Biochemist: The target is a DUF3047 domain-containing protein from Saccharospirillum.

Target sequence: MKLLTRQRVYIENERHCVTTQRMATRTCINTTLLLILAGLGSTNANTLPLDRIDNWRTHRFVGESTFSWRPEEQTLCMESNGTASARIWEADEPWRLTDTLSWQWQPTRVISEVDQRSREGDDFPGRVYVAVQHPIFFWRSRVLAYVHASDMAVNEHWPNPFTDQFHMWVVSTGDDMSWRSIERSIADDWETAFGDRPERFHAIGLMADSDNSGQSTRLCLRDLSVADTQ

Starting nanobody: QLQLVESGGGLVQAGGSLRLSCTASGSTGNMGWFRQGPGKEREFVAVILLDGTTTYYVDSVKGRFTISRDNAKNTLYLQMNSLKSEDTAVYYCAAKEKNSVLDQYWGKGTRVTVSS

Predicted structure:
């Protein structure tokens, strides 16, 4: 499958992790100054390839929302105009449920004047979701969706009004256009939402939608990554 | 995109046998049979993994129904023996997309009626 092949190639090419730490700690004169190489392995982060959003699997619910990569800003912007669609990265090697999911996003046009818990108001400028495939009974897969809501409290969560296999969780709120940093313990949130702790999750999705209200939305996202917990 | 087409449904007397087929338009992952009886919710009947040998059944059909697949033909089968009136239902084929976590596909169903 193209997506799986590209994910595999991308993952193998992306783990260079680098940066400053290697330089600073490599000097181990008295035998000691190095090398954090080991330190490098203690927190492994896999950054998802937002720059290749067109290679992610598309799932259309109503029309098609726009997902645009902006190279100068290293930012993915999502827009909906009465539409609903998602881009899904499906891991060939599933992540551990105990891994940490993190990203930053900036809402720039939000949903207004609807009850976002209701069927009629189930519209969000951005959802980052994780999916767990049932190992045998594939029709029982479940999704935990982290959303930006307009007028709800952070950490409000509820079963999606269309199916209880999806669970919604507010991670940021309001119409302030600042960048927000989100970091989630998927295992803890999952257990709260669904009552169990599967060992792994298999996909990450990005969604923008306004098909129920007919409004227009915009939200930009960057630095989406999954890190092993030390 | 993936299409599933069931066939083989019909009217059969209790105690009789029937074989359902489901042909997929391409490669699939795990595949299964479901059914919906009159006035009832859709229920799981049987599933077979991609390996073509690992199977699971709902208890009410164990020993009477056999699920199998031919991966070269992209075809799923359900051999139904010792049929009972309780087996009357629309039978649906379902398949997981081979290289997708979330994508699954459903056929339109084939009707099985078991008469006394």

Structural biologist: Every structure and binding outcome here is a computed prediction, with nothing measured experimentally.

Biochemist: Numbering each chain sequentially, how does the nanobody mutation p.Thr53Arg affect the favourability of binding?

Structural biologist: Thr53, in CDR2, has no steady target contact. Predicted binding is essentially unaffected, so the starting design remains our reference, the best so far. The pose shifts, but arginine finds no partner either.

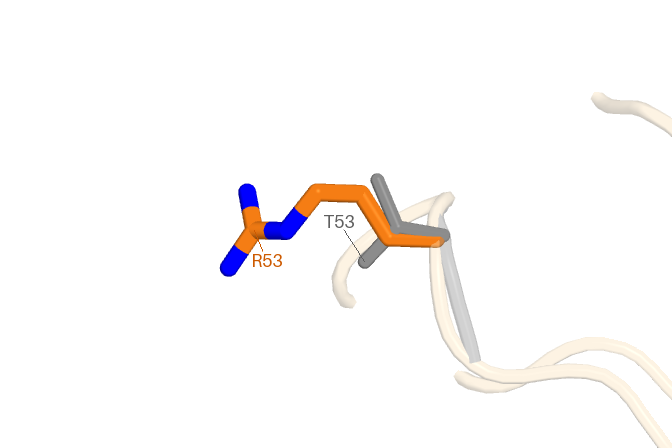
The p.Thr53Arg site, old side chain gray and new orange, with no target residue (blue elsewhere) near enough to draw. Only one of the repeated predictions is pictured each time, with dashes for its possible hydrogen bonds; the text goes by what most predictions agree on, which may be fewer bonds.

Biochemist: What happens to affinity with p.Ser100Gln + p.Val101Gln + p.Asp103Ala in CDR3?

Structural biologist: Ser100 and the Val101 backbone hydrogen-bond to target Glu90. Val101 also rests against target Glu90, Gln133, His202 and Ala203, and Asp103 salt-bridges target Arg57. Predicted affinity holds steady, and the reference stays. The bridge and several Val101 contacts disappear, while Gln100 bonds to target His59 and binder Gln104 to target Gln165, perhaps compensating.

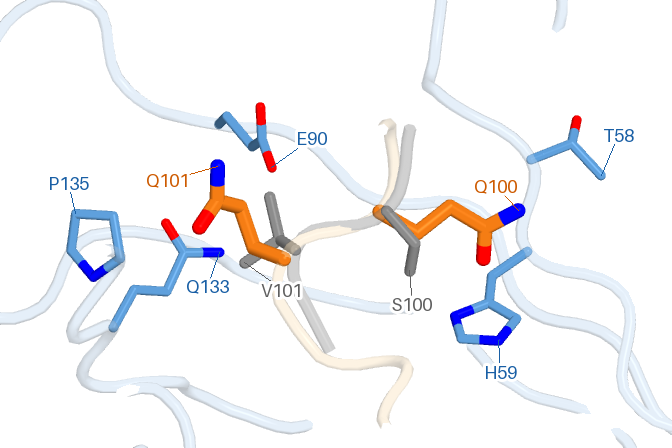
Mutations p.Ser100Gln + p.Val101Gln with target His59, Glu90 and Gln133.

Biochemist: Does p.Leu49Thr + p.Thr54Ser + p.Thr55Ala leave affinity intact?

Structural biologist: Of these CDR2 residues, only Leu49 reaches the target, grazing Ile136. Predicted affinity actually increases, making this mutant the reference. None of the replacements makes steady contact, but binder Asn30 gains a hydrogen bond to the target's Ile136 backbone. Smaller side chains may let that target loop settle, though no single mutation can take credit.

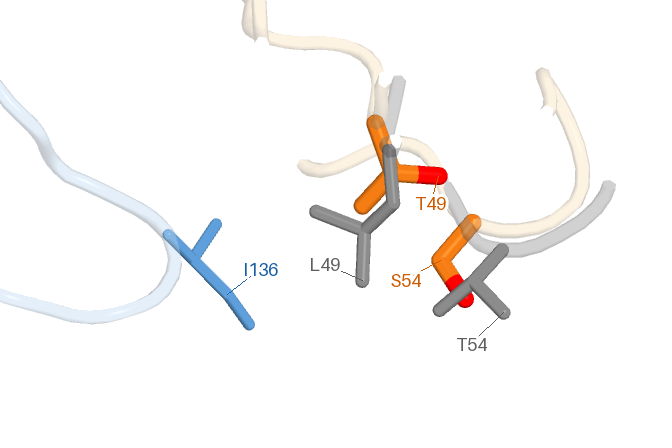
Mutations p.Leu49Thr + p.Thr54Ser with target Ile136.

Biochemist: On this reference, is p.Thr53Arg stronger, weaker or unchanged?

Structural biologist: Thr53 still lacks a target partner. No appreciable change is predicted, and we keep threonine. Arginine again makes no lasting contact, suggesting this position lies outside the interface.

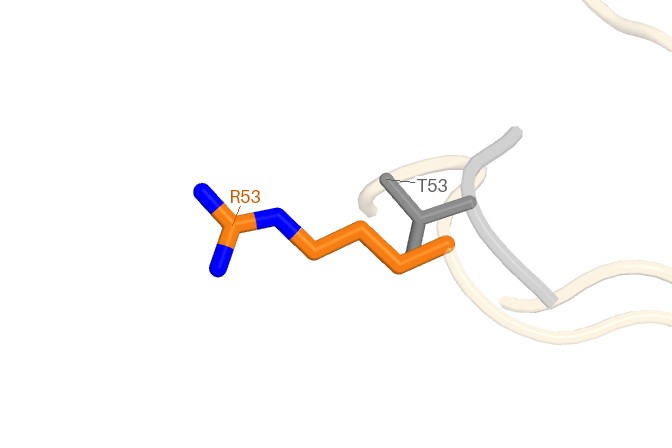
The p.Thr53Arg site, with no target residue within drawing range.

Biochemist: How does binding respond to p.Val47Ile + p.Ser100Gln + p.Leu102Arg?

Structural biologist: Val47, at the start of CDR2, touches target Phe137 and Trp139; Ser100 bonds to target Glu90, and Leu102 meets target Ala131. Computed favourability goes down sharply, so the reference stands. No reliable pose emerges. Gln100 is tolerated in the earlier combination, so I suspect crowding at 47 or charge in a nonpolar spot at 102.

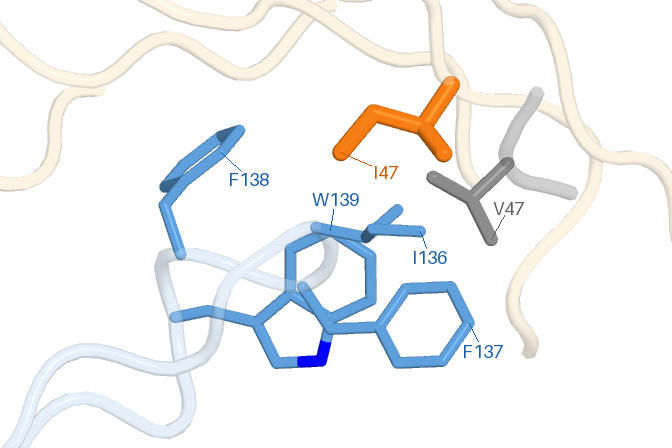
The p.Val47Ile site with target Ile136, Phe137, Phe138 and Trp139.

Biochemist: What does p.Glu97Lys + p.Leu102Thr do to affinity?

Structural biologist: In the reference's CDR3, Glu97 salt-bridges target Arg57, and Leu102 lies against target Ala131. Predicted affinity falls, and neither mutation is kept. Lys97 loses the bridge, Thr102 only brushes target Glu90, and binder Ser100 loses its bond to that glutamate. Charge reversal and reduced hydrophobic packing could both contribute.

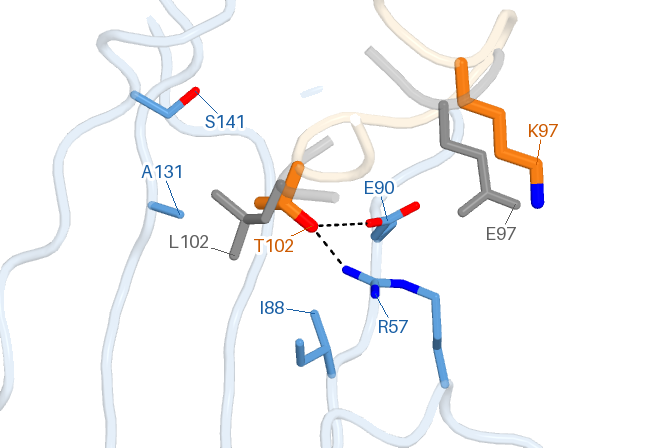
Mutations p.Glu97Lys + p.Leu102Thr with target Arg57, Glu90 and Ala131.

Biochemist: Is affinity preserved with p.Gln104Tyr?

Structural biologist: Gln104, late in CDR3, leans on target Phe138 and Trp139. Modelled affinity increases, and this becomes the reference. Tyrosine keeps both partners, while binder Lys96 gains a hydrogen bond to target Gln133. An aromatic ring probably suits those two rings better than a flexible amide does.

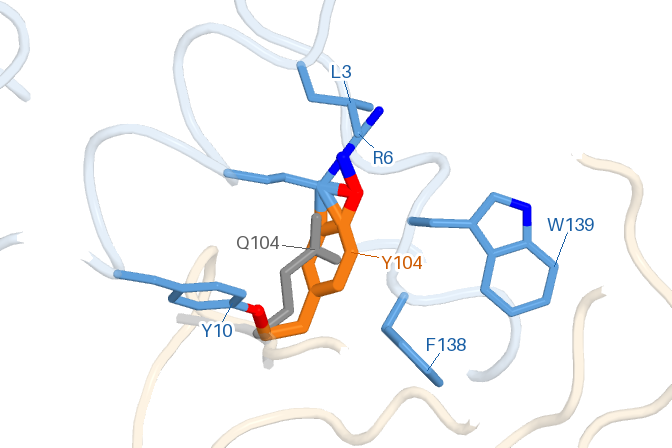
Mutation p.Gln104Tyr with target residues including Phe138 and Trp139.

Biochemist: Where does p.Lys96Asn + p.Lys98Leu belong: stronger, weaker or no change?

Structural biologist: Both sit in CDR3. Lys96 bonds to target Gln133 and touches target Phe138, while Lys98 has no steady partner. The prediction is a stronger binder, so both mutations join the reference. Asn96 retains the Phe138 contact, and Leu98 skims target Arg57. Binder Val47 now reaches Phe138, and binder Ser100 gains a backbone hydrogen bond with Gln133. Shedding two long, charged side chains may help CDR3 seat itself, but their effects aren't separable.

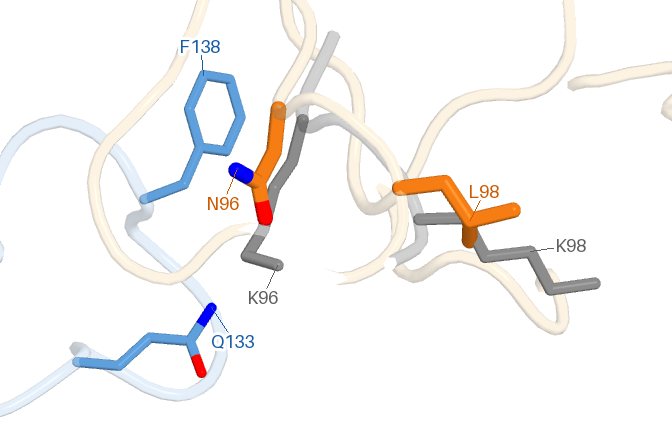
Mutations p.Lys96Asn + p.Lys98Leu with target Gln133 and Phe138.

Biochemist: How is favourability affected by p.Leu50Pro + p.Asn96Lys + p.Tyr104His?

Structural biologist: Leu50, in CDR2, makes no steady contact. Asn96 touches target Phe138, and Tyr104 touches target Phe138 and Trp139. Predicted favourability drops steeply, leaving the reference in place. Lys96 and His104 keep those partners, but the pose moves, and contacts elsewhere with target Pro135, Gln133 and Val143 break. Proline might distort CDR2, while the other mutations might undo earlier gains.

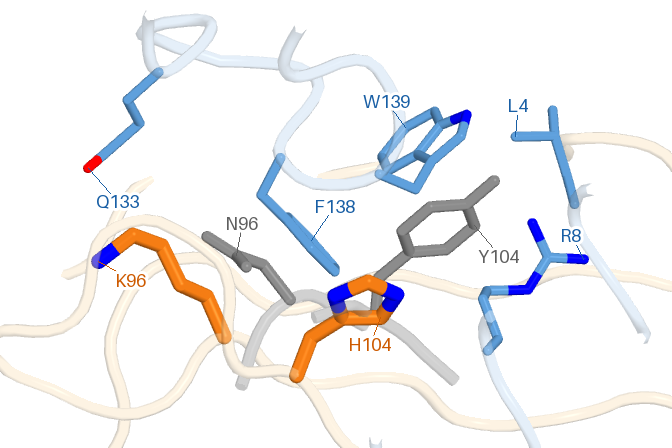
Mutations p.Asn96Lys + p.Tyr104His with target Gln133, Phe138 and Trp139.

Biochemist: What happens to affinity when p.Val47Asp + p.Asp103Gln + p.Tyr105Phe is introduced?

Structural biologist: Val47 now contacts every target residue from Ile136 to Trp139. Asp103 hydrogen-bonds to target His59, and Tyr105, ending CDR3, has no steady partner. Predicted affinity falls a long way, so the reference is unchanged. There is no trustworthy pose to inspect. Burying aspartate against a hydrophobic loop is a plausible cause, though it isn't isolated here.

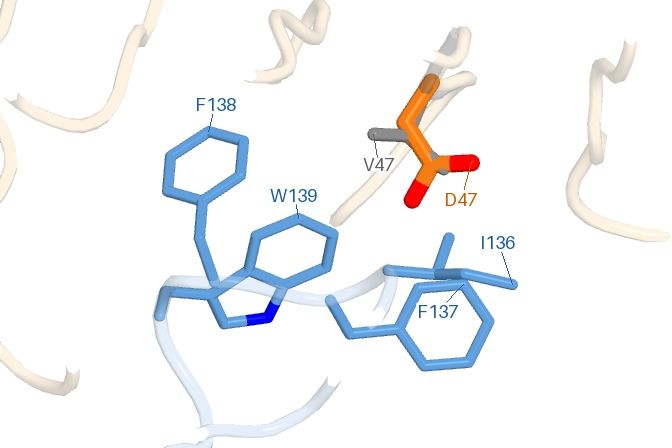
Mutation p.Val47Asp overlaid on the reference pose, with target Ile136 through Trp139.

Biochemist: Does p.Asn30Ile + p.Tyr105Asp leave affinity intact?

Structural biologist: Asn30, in CDR1, hydrogen-bonds to the target backbone at Pro135 and Ile136 and touches Phe138; Tyr105 holds no lasting contact. No, expected affinity drops heavily, and we retain the reference. Ile30 touches target Ile136 and Phe138 in a shifted pose, and binder Val47 loses Phe138. Isoleucine's side chain cannot hydrogen-bond, which likely matters, although the new charge at 105 may too.

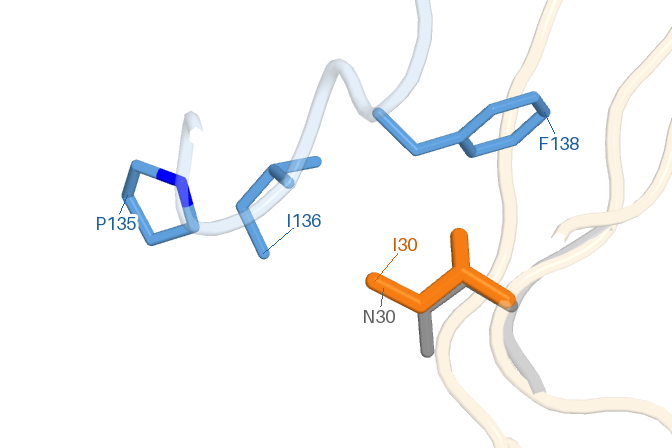
Mutation p.Asn30Ile with target Pro135, Ile136 and Phe138.

Biochemist: Would you class p.Leu50Arg as stronger, weaker or unchanged?

Structural biologist: Leu50 has no regular target partner. Predicted binding is about unchanged, so leucine stays. Arginine has no partner either, and its charge can presumably remain in solvent.

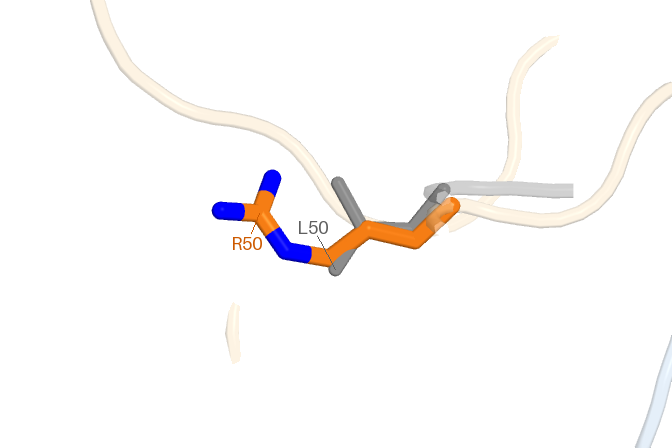
The p.Leu50Arg site, with no target residue close enough to show.

Biochemist: How does p.Val47Phe affect the favourability of binding?

Structural biologist: Val47 nestles against the target's Ile136 to Trp139 stretch. Computed favourability goes far down, and valine stays. The mutant can't be placed with confidence. Phenylalanine is hydrophobic too, so bulk is the likely problem, consistent with the earlier mutant containing Ile47.

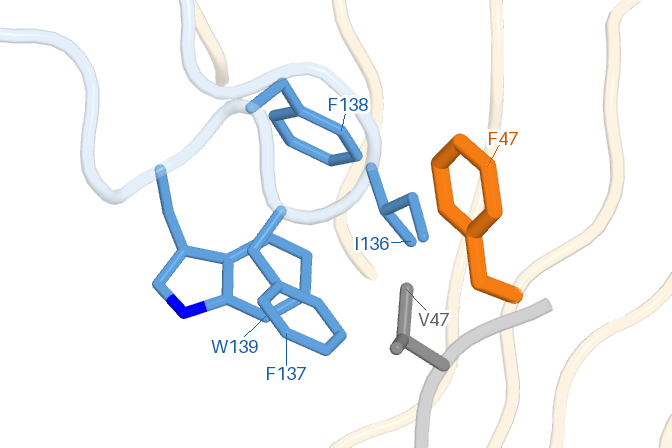
The p.Val47Phe site with target Ile136 through Trp139.

Biochemist: What becomes of affinity with p.Leu102Ile?

Structural biologist: Leu102 sits against Ala131 and Val143 on the target's strands. Predicted affinity falls, so the reference holds. The pose changes, and Ile102 meets target Ile88 and Tyr129 instead. These isomers branch at different carbons, suggesting that shape matters here as well as hydrophobicity.

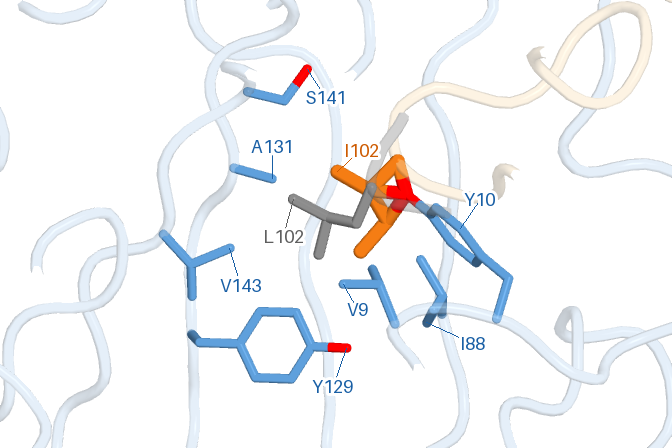
Mutation p.Leu102Ile with target Ile88, Tyr129, Ala131 and Val143.

Biochemist: Which design is best overall?

Structural biologist: The one carrying p.Leu49Thr + p.Thr54Ser + p.Thr55Ala + p.Lys96Asn + p.Lys98Leu + p.Gln104Tyr. Its predicted binding is far better than the starting nanobody's, with moderate confidence in the interface.

Final sequence: QLQLVESGGGLVQAGGSLRLSCTASGSTGNMGWFRQGPGKEREFVAVITLDGTSAYYVDSVKGRFTISRDNAKNTLYLQMNSLKSEDTAVYYCAANELNSVLDYYWGKGTRVTVSS

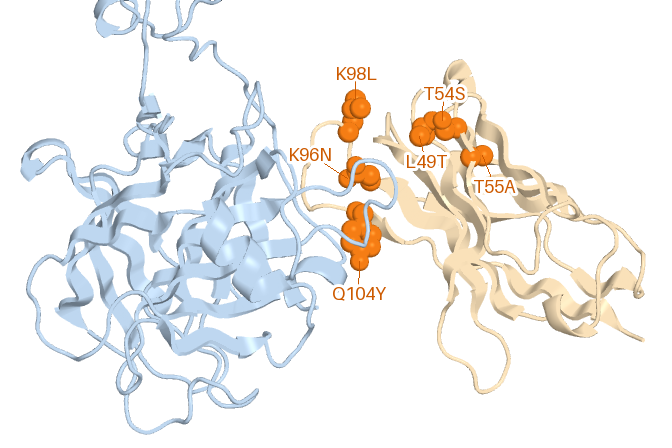
The final complex, target pale blue and binder pale orange, with mutated side chains as orange spheres.

Biochemist: So what does this target want from a binder?

Structural biologist: The predictions favour a hydrophobic cradle for its Ile136 to Trp139 loop. On the binder, that means compact Val47 and Ala94, aromatic Phe34, Phe44, Tyr56 and Tyr104, and Asn30 to hydrogen-bond the loop's backbone. Along the target's strands, binder Val101 and Leu102 supply nonpolar packing, while binder Glu97, Ser100 and Asp103 pair with target Arg57, Glu90 and His59, respectively.

Binder Asn96 and Leu98 are favoured together, as are smaller residues at 49, 54 and 55. Positions 50 and 53 tolerate arginine, and 100, 101 and 103 allow some joint substitution. The predictions argue against bulk at 47 or altered branching at 102. Less certainly, since the evidence comes from combinations, they disfavour charge at either site, lysine at 97, proline at 50 and losing Asn30.